Engineer: The binder covers a patch on the bacterial damage-inducible protein CinA where helices present small nonpolar side chains and glutamates, beside a loop carrying both aromatic and charged residues. The binder is a 94-residue miniprotein.

The target sequence is: MTASADVLQSARLKGLRLATAESCTGGMISAALTAVAGSSDVFDRGFVTYSNAAKADMLGVLPETLAEYGAVSEPVAREMAEGALAHSLANLAVSVTGIAGPGGSEFKPEGRVCFGLARRGAATRVETVEFGAIGRDAVRQATVNHALRLLGAALR

The starting binder is: GRAEDIQLAARAFYRFAFDNRKNEKAVRALGRLLIGKKAADKFAAMFFSDDPDQDSMAKQFKFLKKAFKENKGFNLKKSKALIEAAAEKQRRLQ

This is the structural model for those sequences.
């Protein structure tokens, strides 16, 4: 059973619905979840917010938070995950914002990805993972894998 | 402390500027009250520029923090009151 199938099964058993807020992964987390047959029972929607304007417009990320911390930051990842909850029917949302490469951005290194995990009724958790300069495709895939692990852990 | 107050004021003014980005005159007028004419006009020039640099928001915010820090008359309570009054005026014009 795949990680995506495990996440969906766990959410189904707990009666929880999921949303995703993606930047650097471009929709790959949503794709991994929806590749599983029957995912529509559990997966509500995904947001792909590749620009700062999209983060503000679609998820309500505060422009001053983007200005102060940059898009690749824990404060922005928090607001993305909370925005995904606020703008969906989901009870649990994961967000990712990071630098897949090649090269760094916003004075931040290649391979840095910030994650948010928001659940209704709980404080939003954030973390930063340094995947390193392992290549754009590898950073993006590692980000998907970690997002699924965060969802799985939250559902145990 | 004063550094935290500056951060709060800069965040509040930046939000006003963003929310009212179609009204450059209003942004300039409020800025002049908060950080003085010279700094406000320079901020507006940066903020309303057509610069495609993805780091432009960070540069704008860093400039605002510096401008509030250098404003000898800076007071968070007064700054918030001015920002709130300006925001209310813009909502009535909507």
């Amino acid at each position: 059973m795949t990680a995506s199938a495990d996440v969906l099964q766990s959410a189904r058993l707990k009666g929880l619905r999921l949303a995703t807020a993606e930047s650097c992964t471009g929709g790959m987390i949503s794709a991994a979840l929806t590749a599983v047959a029957g995912s529509s029972d559990v997966f509500d929607r995904g947001f792909v917010t590749y620009s700062n304007a999209a983060k503000a417009d679609m998820l309500g990320v505060l422009p001053e938070t983007l200005a102060e911390y940059g898009a690749v930051s824990e404060p922005v990842a928090r607001e993305m995950a909370e925005g995904a909850l606020a703008h969906s029917l989901a009870n649990l949302a994961v967000s990712v914002t990071g630098i897949a490469g090649p090269g760094g951005s916003e004075f931040k290194p290649e391979g840095r990805v910030c994650f948010g995990l928001a659940r209704r009724g709980a404080a939003t958790r954030v973390e930063t993972v340094e995947f390193g300069a392992i290549g754009r495709d590898a950073v993006r895939q590692a980000t998907v894998n970690h997002a699924l692990r965060l969802l799985g852990a939250a559902l145990r | 402390g004063r550094a935290e107050d500056i951060q709060l004021a800069a965040r509040a003014f930046y939000r006003f500027a963003f929310d009212n980005r179609k009204n450059e005159k209003a942004v300039r007028a409020l800025g002049r009250l908060l950080i003085g004419k010279k700094a406000a006009d320079k901020f507006a020039a940066m903020f309303f520029s057509d610069d495609p640099d993805q780091d432009s928001m960070a540069k704008q915010f860093k400039f605002l923090k510096k401008a509030f820090k250098e404003n000898k008359g800076f007071n968070l309570k007064k700054s918030k009151a001015l920002i709130e009054a300006a925001a209310e005026k813009q909502r009535r014009l909507q």

Analyst: All structures and binding effects here are predictions, and none of these binders has been made or tested. Each step is compared with the parent, meaning the best design so far. Changes are always in the binder.

Engineer: What does Gln54→Met do? That loop glutamine only grazes target Asn52 and Ser105.

Analyst: It is predicted to weaken binding, so the parent stays. Methionine rests against target Gly70, Ala71 and Glu106, and those added contacts don't explain the loss.

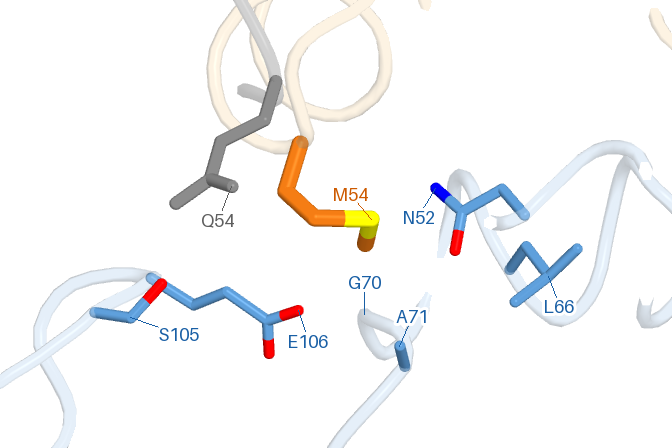
Gln54→Met near target Asn52, Gly70, Ala71 and Glu106, with the old side chain gray, the new one orange and target residues blue. In every panel, a dashed line is a polar contact in that particular model; some don't hold up in repeat predictions, and the text doesn't count them.

Engineer: And Arg11→His? On helix 1, the arginine lies against target Glu64, hydrogen-bonds to Thr65 and forms a salt bridge with Glu68.

Analyst: The predicted effect is strongly negative, and arginine stays. No reliable bound arrangement emerges. Histidine is shorter and mostly uncharged, so it probably cannot replace arginine between those glutamates.

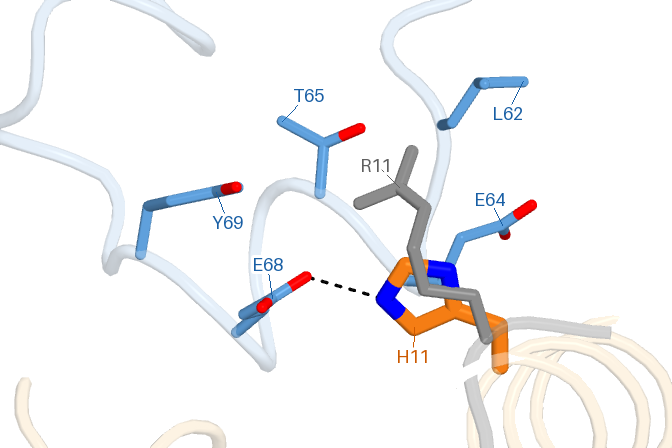
Arg11→His with target Glu64, Thr65 and Glu68.

Engineer: What about Ala58→Gln, on helix 4? The alanine just brushes target Ala67.

Analyst: That is predicted to strengthen binding greatly, and the variant becomes the parent. Glutamine reaches target Tyr69, Gly70 and Phe107. Nearby, binder Gln54 settles against target Ser105, and binder Asp55 gains hydrogen bonds to Ser105 and the Glu106 backbone, although binder Tyr14 loses contact with target Glu64. The longer side chain seems to fill a gap and help its neighbors engage the target's loop.

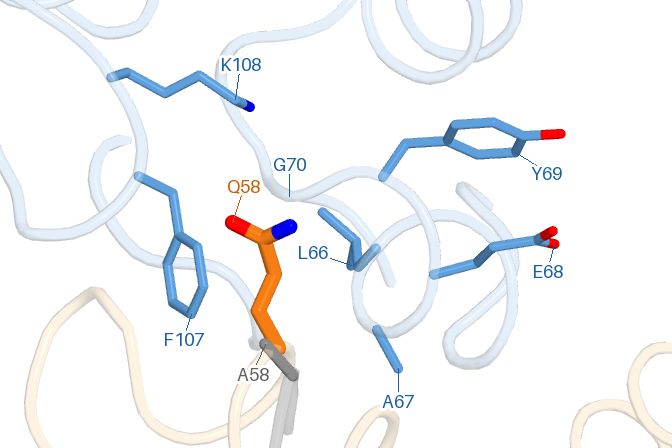
Ala58→Gln among target Ala67, Tyr69, Gly70 and Phe107.

Engineer: How does Lys59→Arg fare? This helix 4 lysine makes a salt bridge with target Glu106 and leans on Phe107.

Analyst: The predicted effect is neutral, so lysine remains. Arginine makes the same contacts, while binder Phe18 loses touch with target Ala56. Either long, positive side chain appears to serve.

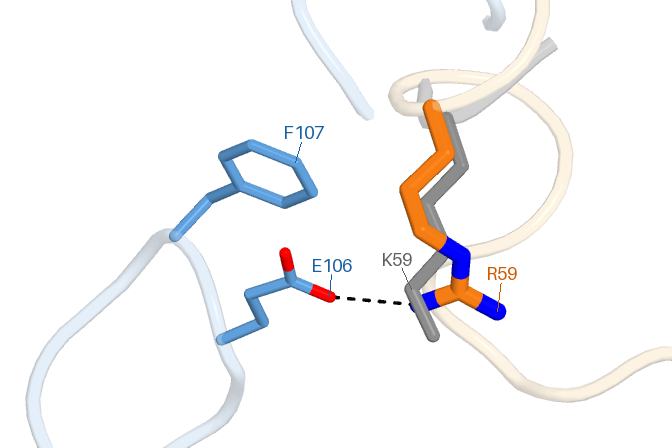
Lys59→Arg beside target Glu106 and Phe107.

Engineer: Take Arg15→Asp with Asp55→Glu. On helix 1, Arg15 touches target Pro63 and forms a salt bridge with Glu64. On helix 4, Asp55 has its hydrogen bonds to the target loop and lies against Phe107 and the like-charged Glu106.

Analyst: Together they are predicted to be very damaging, and neither is kept. The variant cannot be placed on the target with confidence. Asp15 may repel target Glu64, and the longer Glu55 may disturb the hydrogen bonds, but their shares cannot be separated.

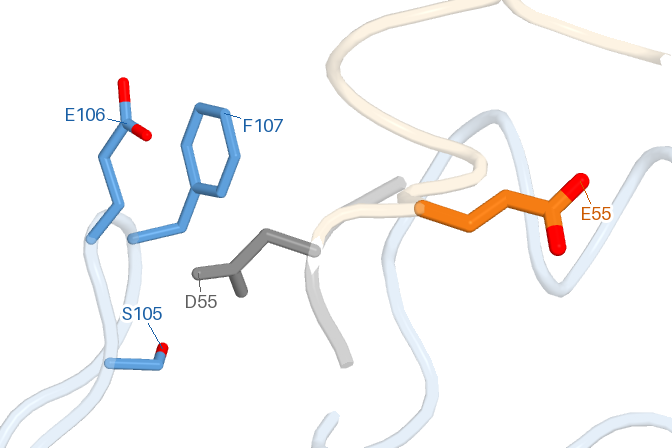
Asp55→Glu, laid onto the parent's pose, near target Ser105, Glu106 and Phe107.

Engineer: What of Phe18→Gln with Arg21→Lys? The helix 1 phenylalanine covers target Ala56 and Pro63, while the loop arginine hardly reaches target Asp57.

Analyst: The predicted effect is negative, leaving the parent in place. Gln18 retains only Pro63, and Lys21 has no lasting contact. Binder Arg15 also slips off target Pro63, and binder Gln54 off target Ser105. A polar amide may suit that nonpolar patch less than a ring does, though neither change is isolated.

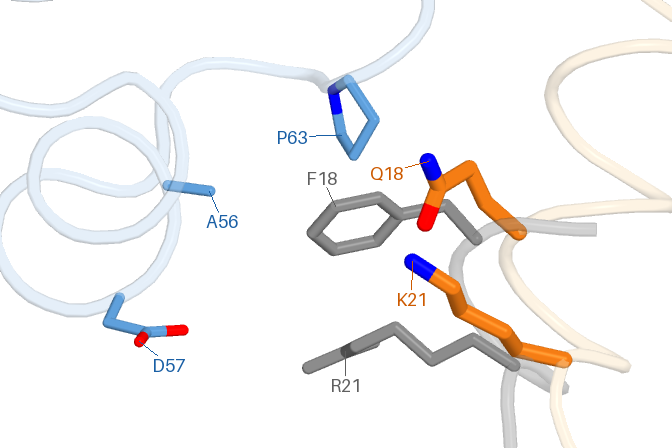
Phe18→Gln and Arg21→Lys with target Ala56, Asp57 and Pro63.

Engineer: And Phe18→Ile with Gln54→Ser? In the parent, Phe18 meets target Ala56 and Pro63, and Gln54 meets target Ser105.

Analyst: This pair is predicted to weaken binding sharply and is dropped. Ile18 holds only Pro63, Ser54 merely skims target Asn52, and binder Asp55 loses its hydrogen bond to target Ser105. Both replacements are shorter and could loosen opposite edges of the interface, but either might dominate.

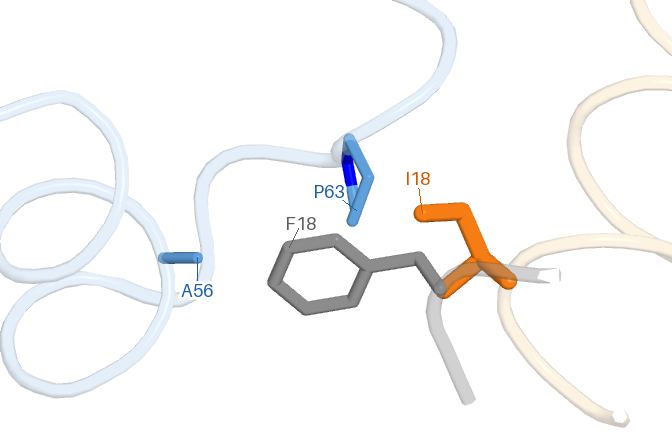
Phe18→Ile beside target Ala56 and Pro63.

Engineer: What happens with Phe61→Tyr? That helix 4 ring sits on target Ala67 and Glu68.

Analyst: It is predicted to be tolerated without benefit, so phenylalanine stays. Tyrosine covers the same residues. Binder Phe18 picks up target Ala53, while binder Gln7 no longer rests on target Glu68. The ring probably does the work, with little help from the hydroxyl.

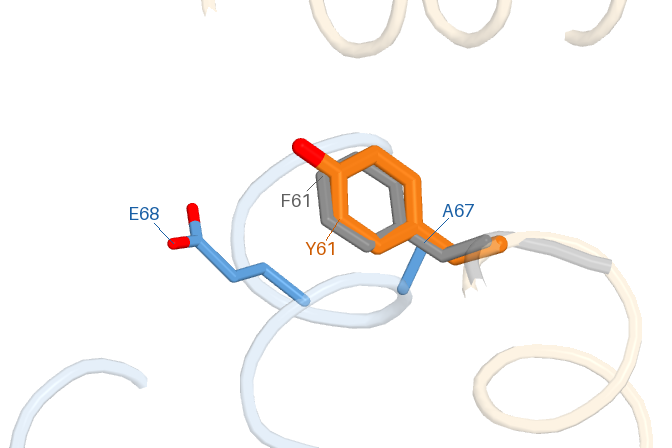
Phe61→Tyr against target Ala67 and Glu68.

Engineer: How about Arg11→Tyr? In this parent, arginine lies along target Glu64 and Glu68, with a salt bridge to the latter.

Analyst: The change is predicted to be damaging and is not carried forward. Tyrosine still touches both glutamates and hydrogen-bonds to Glu68. Binder Arg21 gains a salt bridge to target Asp57, and binder Gln58 a hydrogen bond to the backbone of target Glu68, while binder Gln7 loses its packing on that glutamate. The gains apparently cannot make up for the missing charge at position 11.

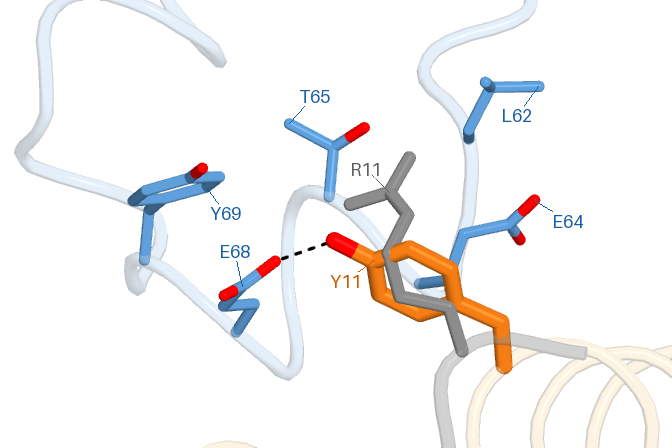
Arg11→Tyr with target Glu64, Thr65 and Glu68.

Engineer: What does Phe18→Trp do, where the ring contacts target Ala56 and Pro63?

Analyst: Its predicted effect is positive, and Trp18 joins Gln58 in the parent. Tryptophan keeps Pro63 and reaches target Ala53 instead of Ala56, while binder Tyr14 regains target Glu64. The broader ring plausibly covers more of this nonpolar surface, where small side chains leave room.

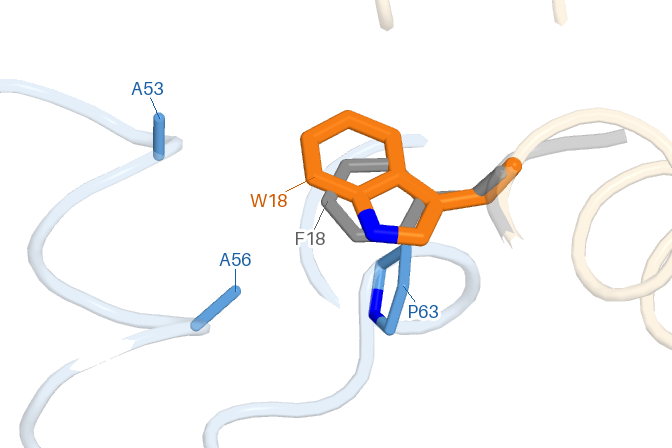
Phe18→Trp near target Ala53, Ala56 and Pro63.

Engineer: And Tyr14→Gln? This helix 1 tyrosine spans target Pro63, Glu64 and Ala67.

Analyst: It is predicted to weaken binding greatly, so tyrosine stays. Glutamine touches only Ala67. Binder Gln7 loses packing on target Glu68, and binder Arg11 loses its hold on target Glu64 and Thr65. Binder Arg21, Gln54 and Asp55 gain contacts with target Asp57, Val72 and Ser105, respectively, without compensating. The ring likely both covers the proline and helps seat helix 1.

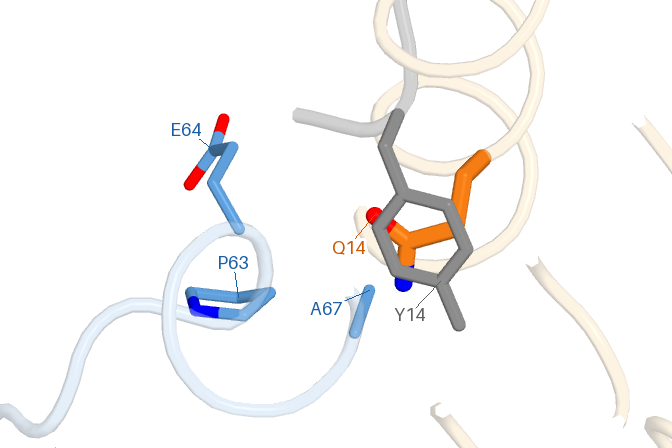
Tyr14→Gln with target Pro63, Glu64 and Ala67.

Engineer: Consider Trp18→Met with Gln58→Trp. Trp18 covers target Ala53 and Pro63. Gln58 fits against target Tyr69, Gly70 and Phe107, hydrogen-bonding to the Tyr69 backbone.

Analyst: The predicted effect is strongly negative, and the parent stands. There is no dependable model of the complex. Tryptophan may be too bulky at 58, and methionine gives up the broad ring at 18, but the cause is unresolved.

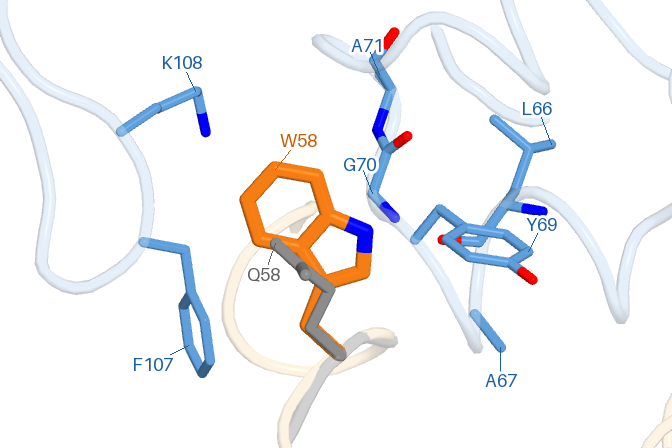
Gln58→Trp, laid onto the parent's pose, among target Tyr69, Gly70 and Phe107.

Engineer: What about Arg2→Leu with Gln54→Glu? Arg2, on helix 1, has no stable target contact, and Gln54 rests on target Ser105.

Analyst: They are predicted to be tolerated, with no gain, and neither is adopted. Leu2 also makes no lasting contact. Glu54 touches target Gly70 and forms a salt bridge with Lys108. An exposed charge pair may only just repay the cost of displacing water.

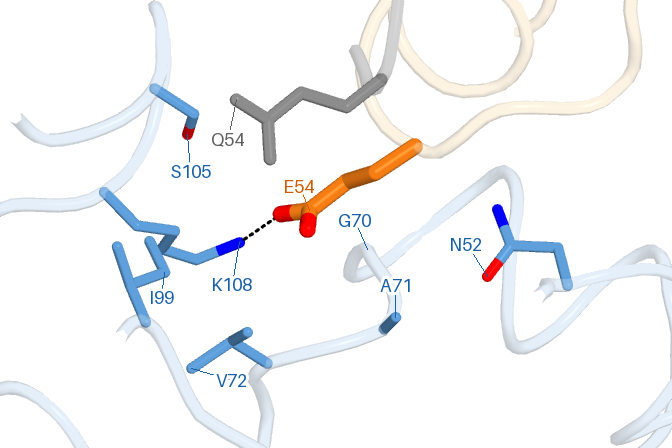
Gln54→Glu near target Gly70, Ser105 and Lys108.

Engineer: And Met57→Ile with Phe61→Trp, both on helix 4? The methionine touches target Asn52, Pro63, Leu66 and Ala67, and the phenylalanine touches target Ala67 and Glu68.

Analyst: That combination is predicted to be highly damaging and is set aside. Ile57 retains only Leu66 and Ala67, Trp61 keeps the old ring's partners, and binder Tyr14 loses target Glu64. Branched isoleucine probably lacks methionine's reach, though the larger ring at 61 could also contribute.

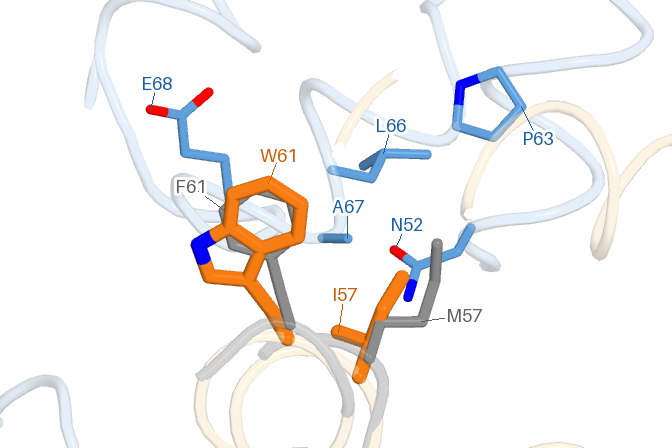
Met57→Ile and Phe61→Trp with target Asn52, Pro63, Leu66, Ala67 and Glu68.

Engineer: How do Gln7→Arg and Lys42→Glu fare? Gln7, on helix 1, lies against target Glu68 and hydrogen-bonds to it. Lys42, on helix 3, has no persistent target contact.

Analyst: They are predicted to be advantageous, and both enter the parent. Arg7 stays against target Glu68, now with a salt bridge, and hydrogen-bonds to target Tyr69. Glu42 makes no steady contact. The new charge pairing is a plausible explanation, but no variant separates the two changes.

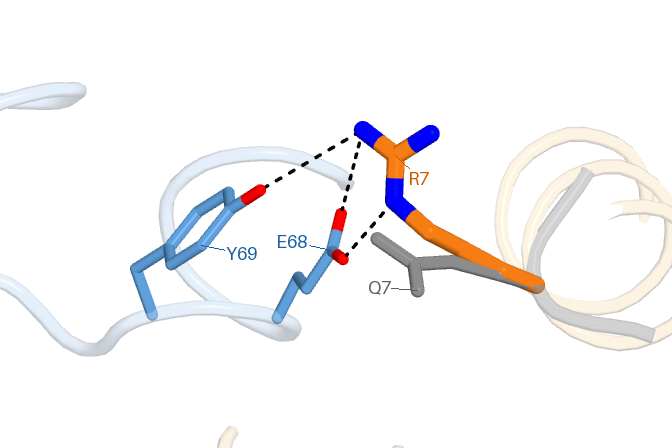
Gln7→Arg beside target Glu68 and Tyr69.

Engineer: What about Arg11→Asn? Arginine still contacts target Glu64, hydrogen-bonds to Thr65 and pairs with the charge on Glu68.

Analyst: Here the predicted effect is negative, so arginine remains. Asparagine touches Glu64 and hydrogen-bonds to Glu68, but the salt bridge and the Thr65 bond are gone. As with tyrosine, a neutral hydrogen bond seems an incomplete substitute.

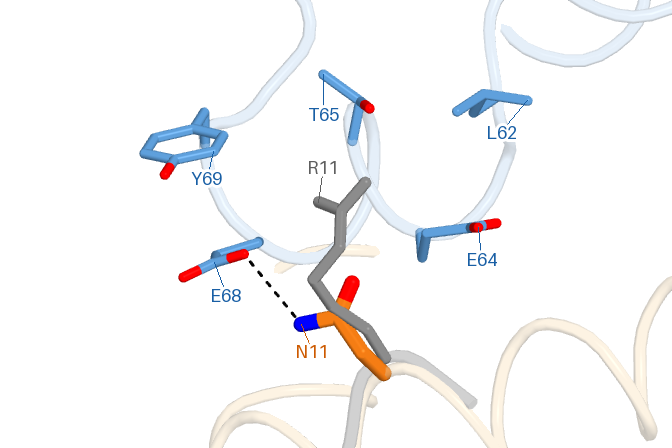
Arg11→Asn with target Glu64, Thr65 and Glu68.

Engineer: And Tyr14→Arg? In this parent, the ring lies on target Pro63 and Ala67.

Analyst: It is predicted to weaken binding severely and is not kept. Arginine holds only Ala67. Hydrogen bonds also disappear between binder Arg11 and target Thr65, and between binder Gln58 and the target Tyr69 backbone. Like glutamine, arginine loses the proline, suggesting that this position needs a ring despite the acidic surroundings.

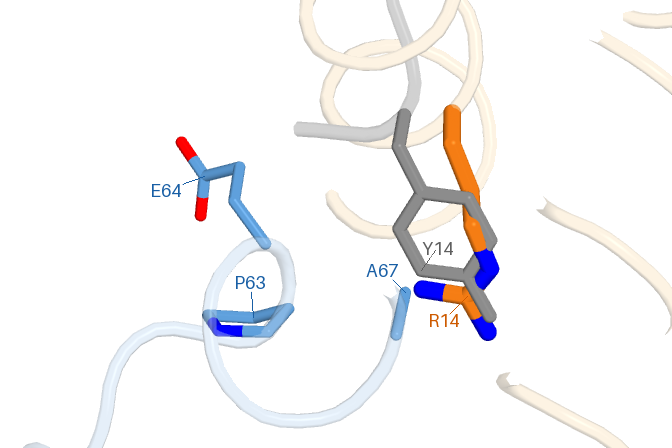
Tyr14→Arg near target Pro63, Glu64 and Ala67.

Engineer: Which design comes out best overall?

Analyst: The one carrying Ala58→Gln, Phe18→Trp, Gln7→Arg and Lys42→Glu. Together these are predicted to strengthen binding greatly over the start, and the interface is modelled with confidence.

Its sequence is: GRAEDIRLAARAFYRFAWDNRKNEKAVRALGRLLIGKKAADEFAAMFFSDDPDQDSMQKQFKFLKKAFKENKGFNLKKSKALIEAAAEKQRRLQ

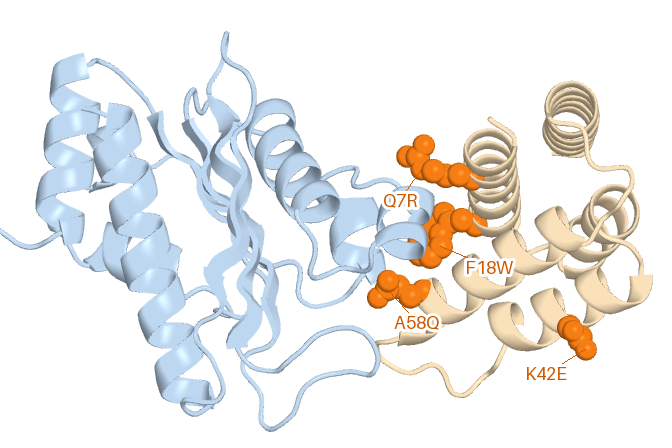
The final complex, with the target pale blue, the binder pale orange and side chains that differ from the start as orange spheres.

Engineer: So what does this target want from a binder?

Analyst: On helix 1, the predictions favor long, positive side chains facing target Glu64 and Glu68. The case is clearest for binder Arg11, since the evidence for Arg7 and Arg15 comes from paired changes. They also favor aromatic rings around target Pro63, with tyrosine at binder position 14 and tryptophan at 18.

On helix 4, they favor glutamine at 58, reaching target Tyr69, Gly70 and Phe107. Binder Met57 and Phe61 supply nonpolar packing around target Ala67, while binder Asp55 and Lys59 engage the target loop from Ser105 to Phe107. Arginine at 59 and tyrosine at 61 do about as well.

The predictions argue against removing the charge at 11, losing the ring at 14 or placing methionine at 54. With less certainty, because the changes come in pairs, they also disfavor an acid at 15, smaller nonaromatic residues at 18, a branched one at 57 and a bulky ring at 58.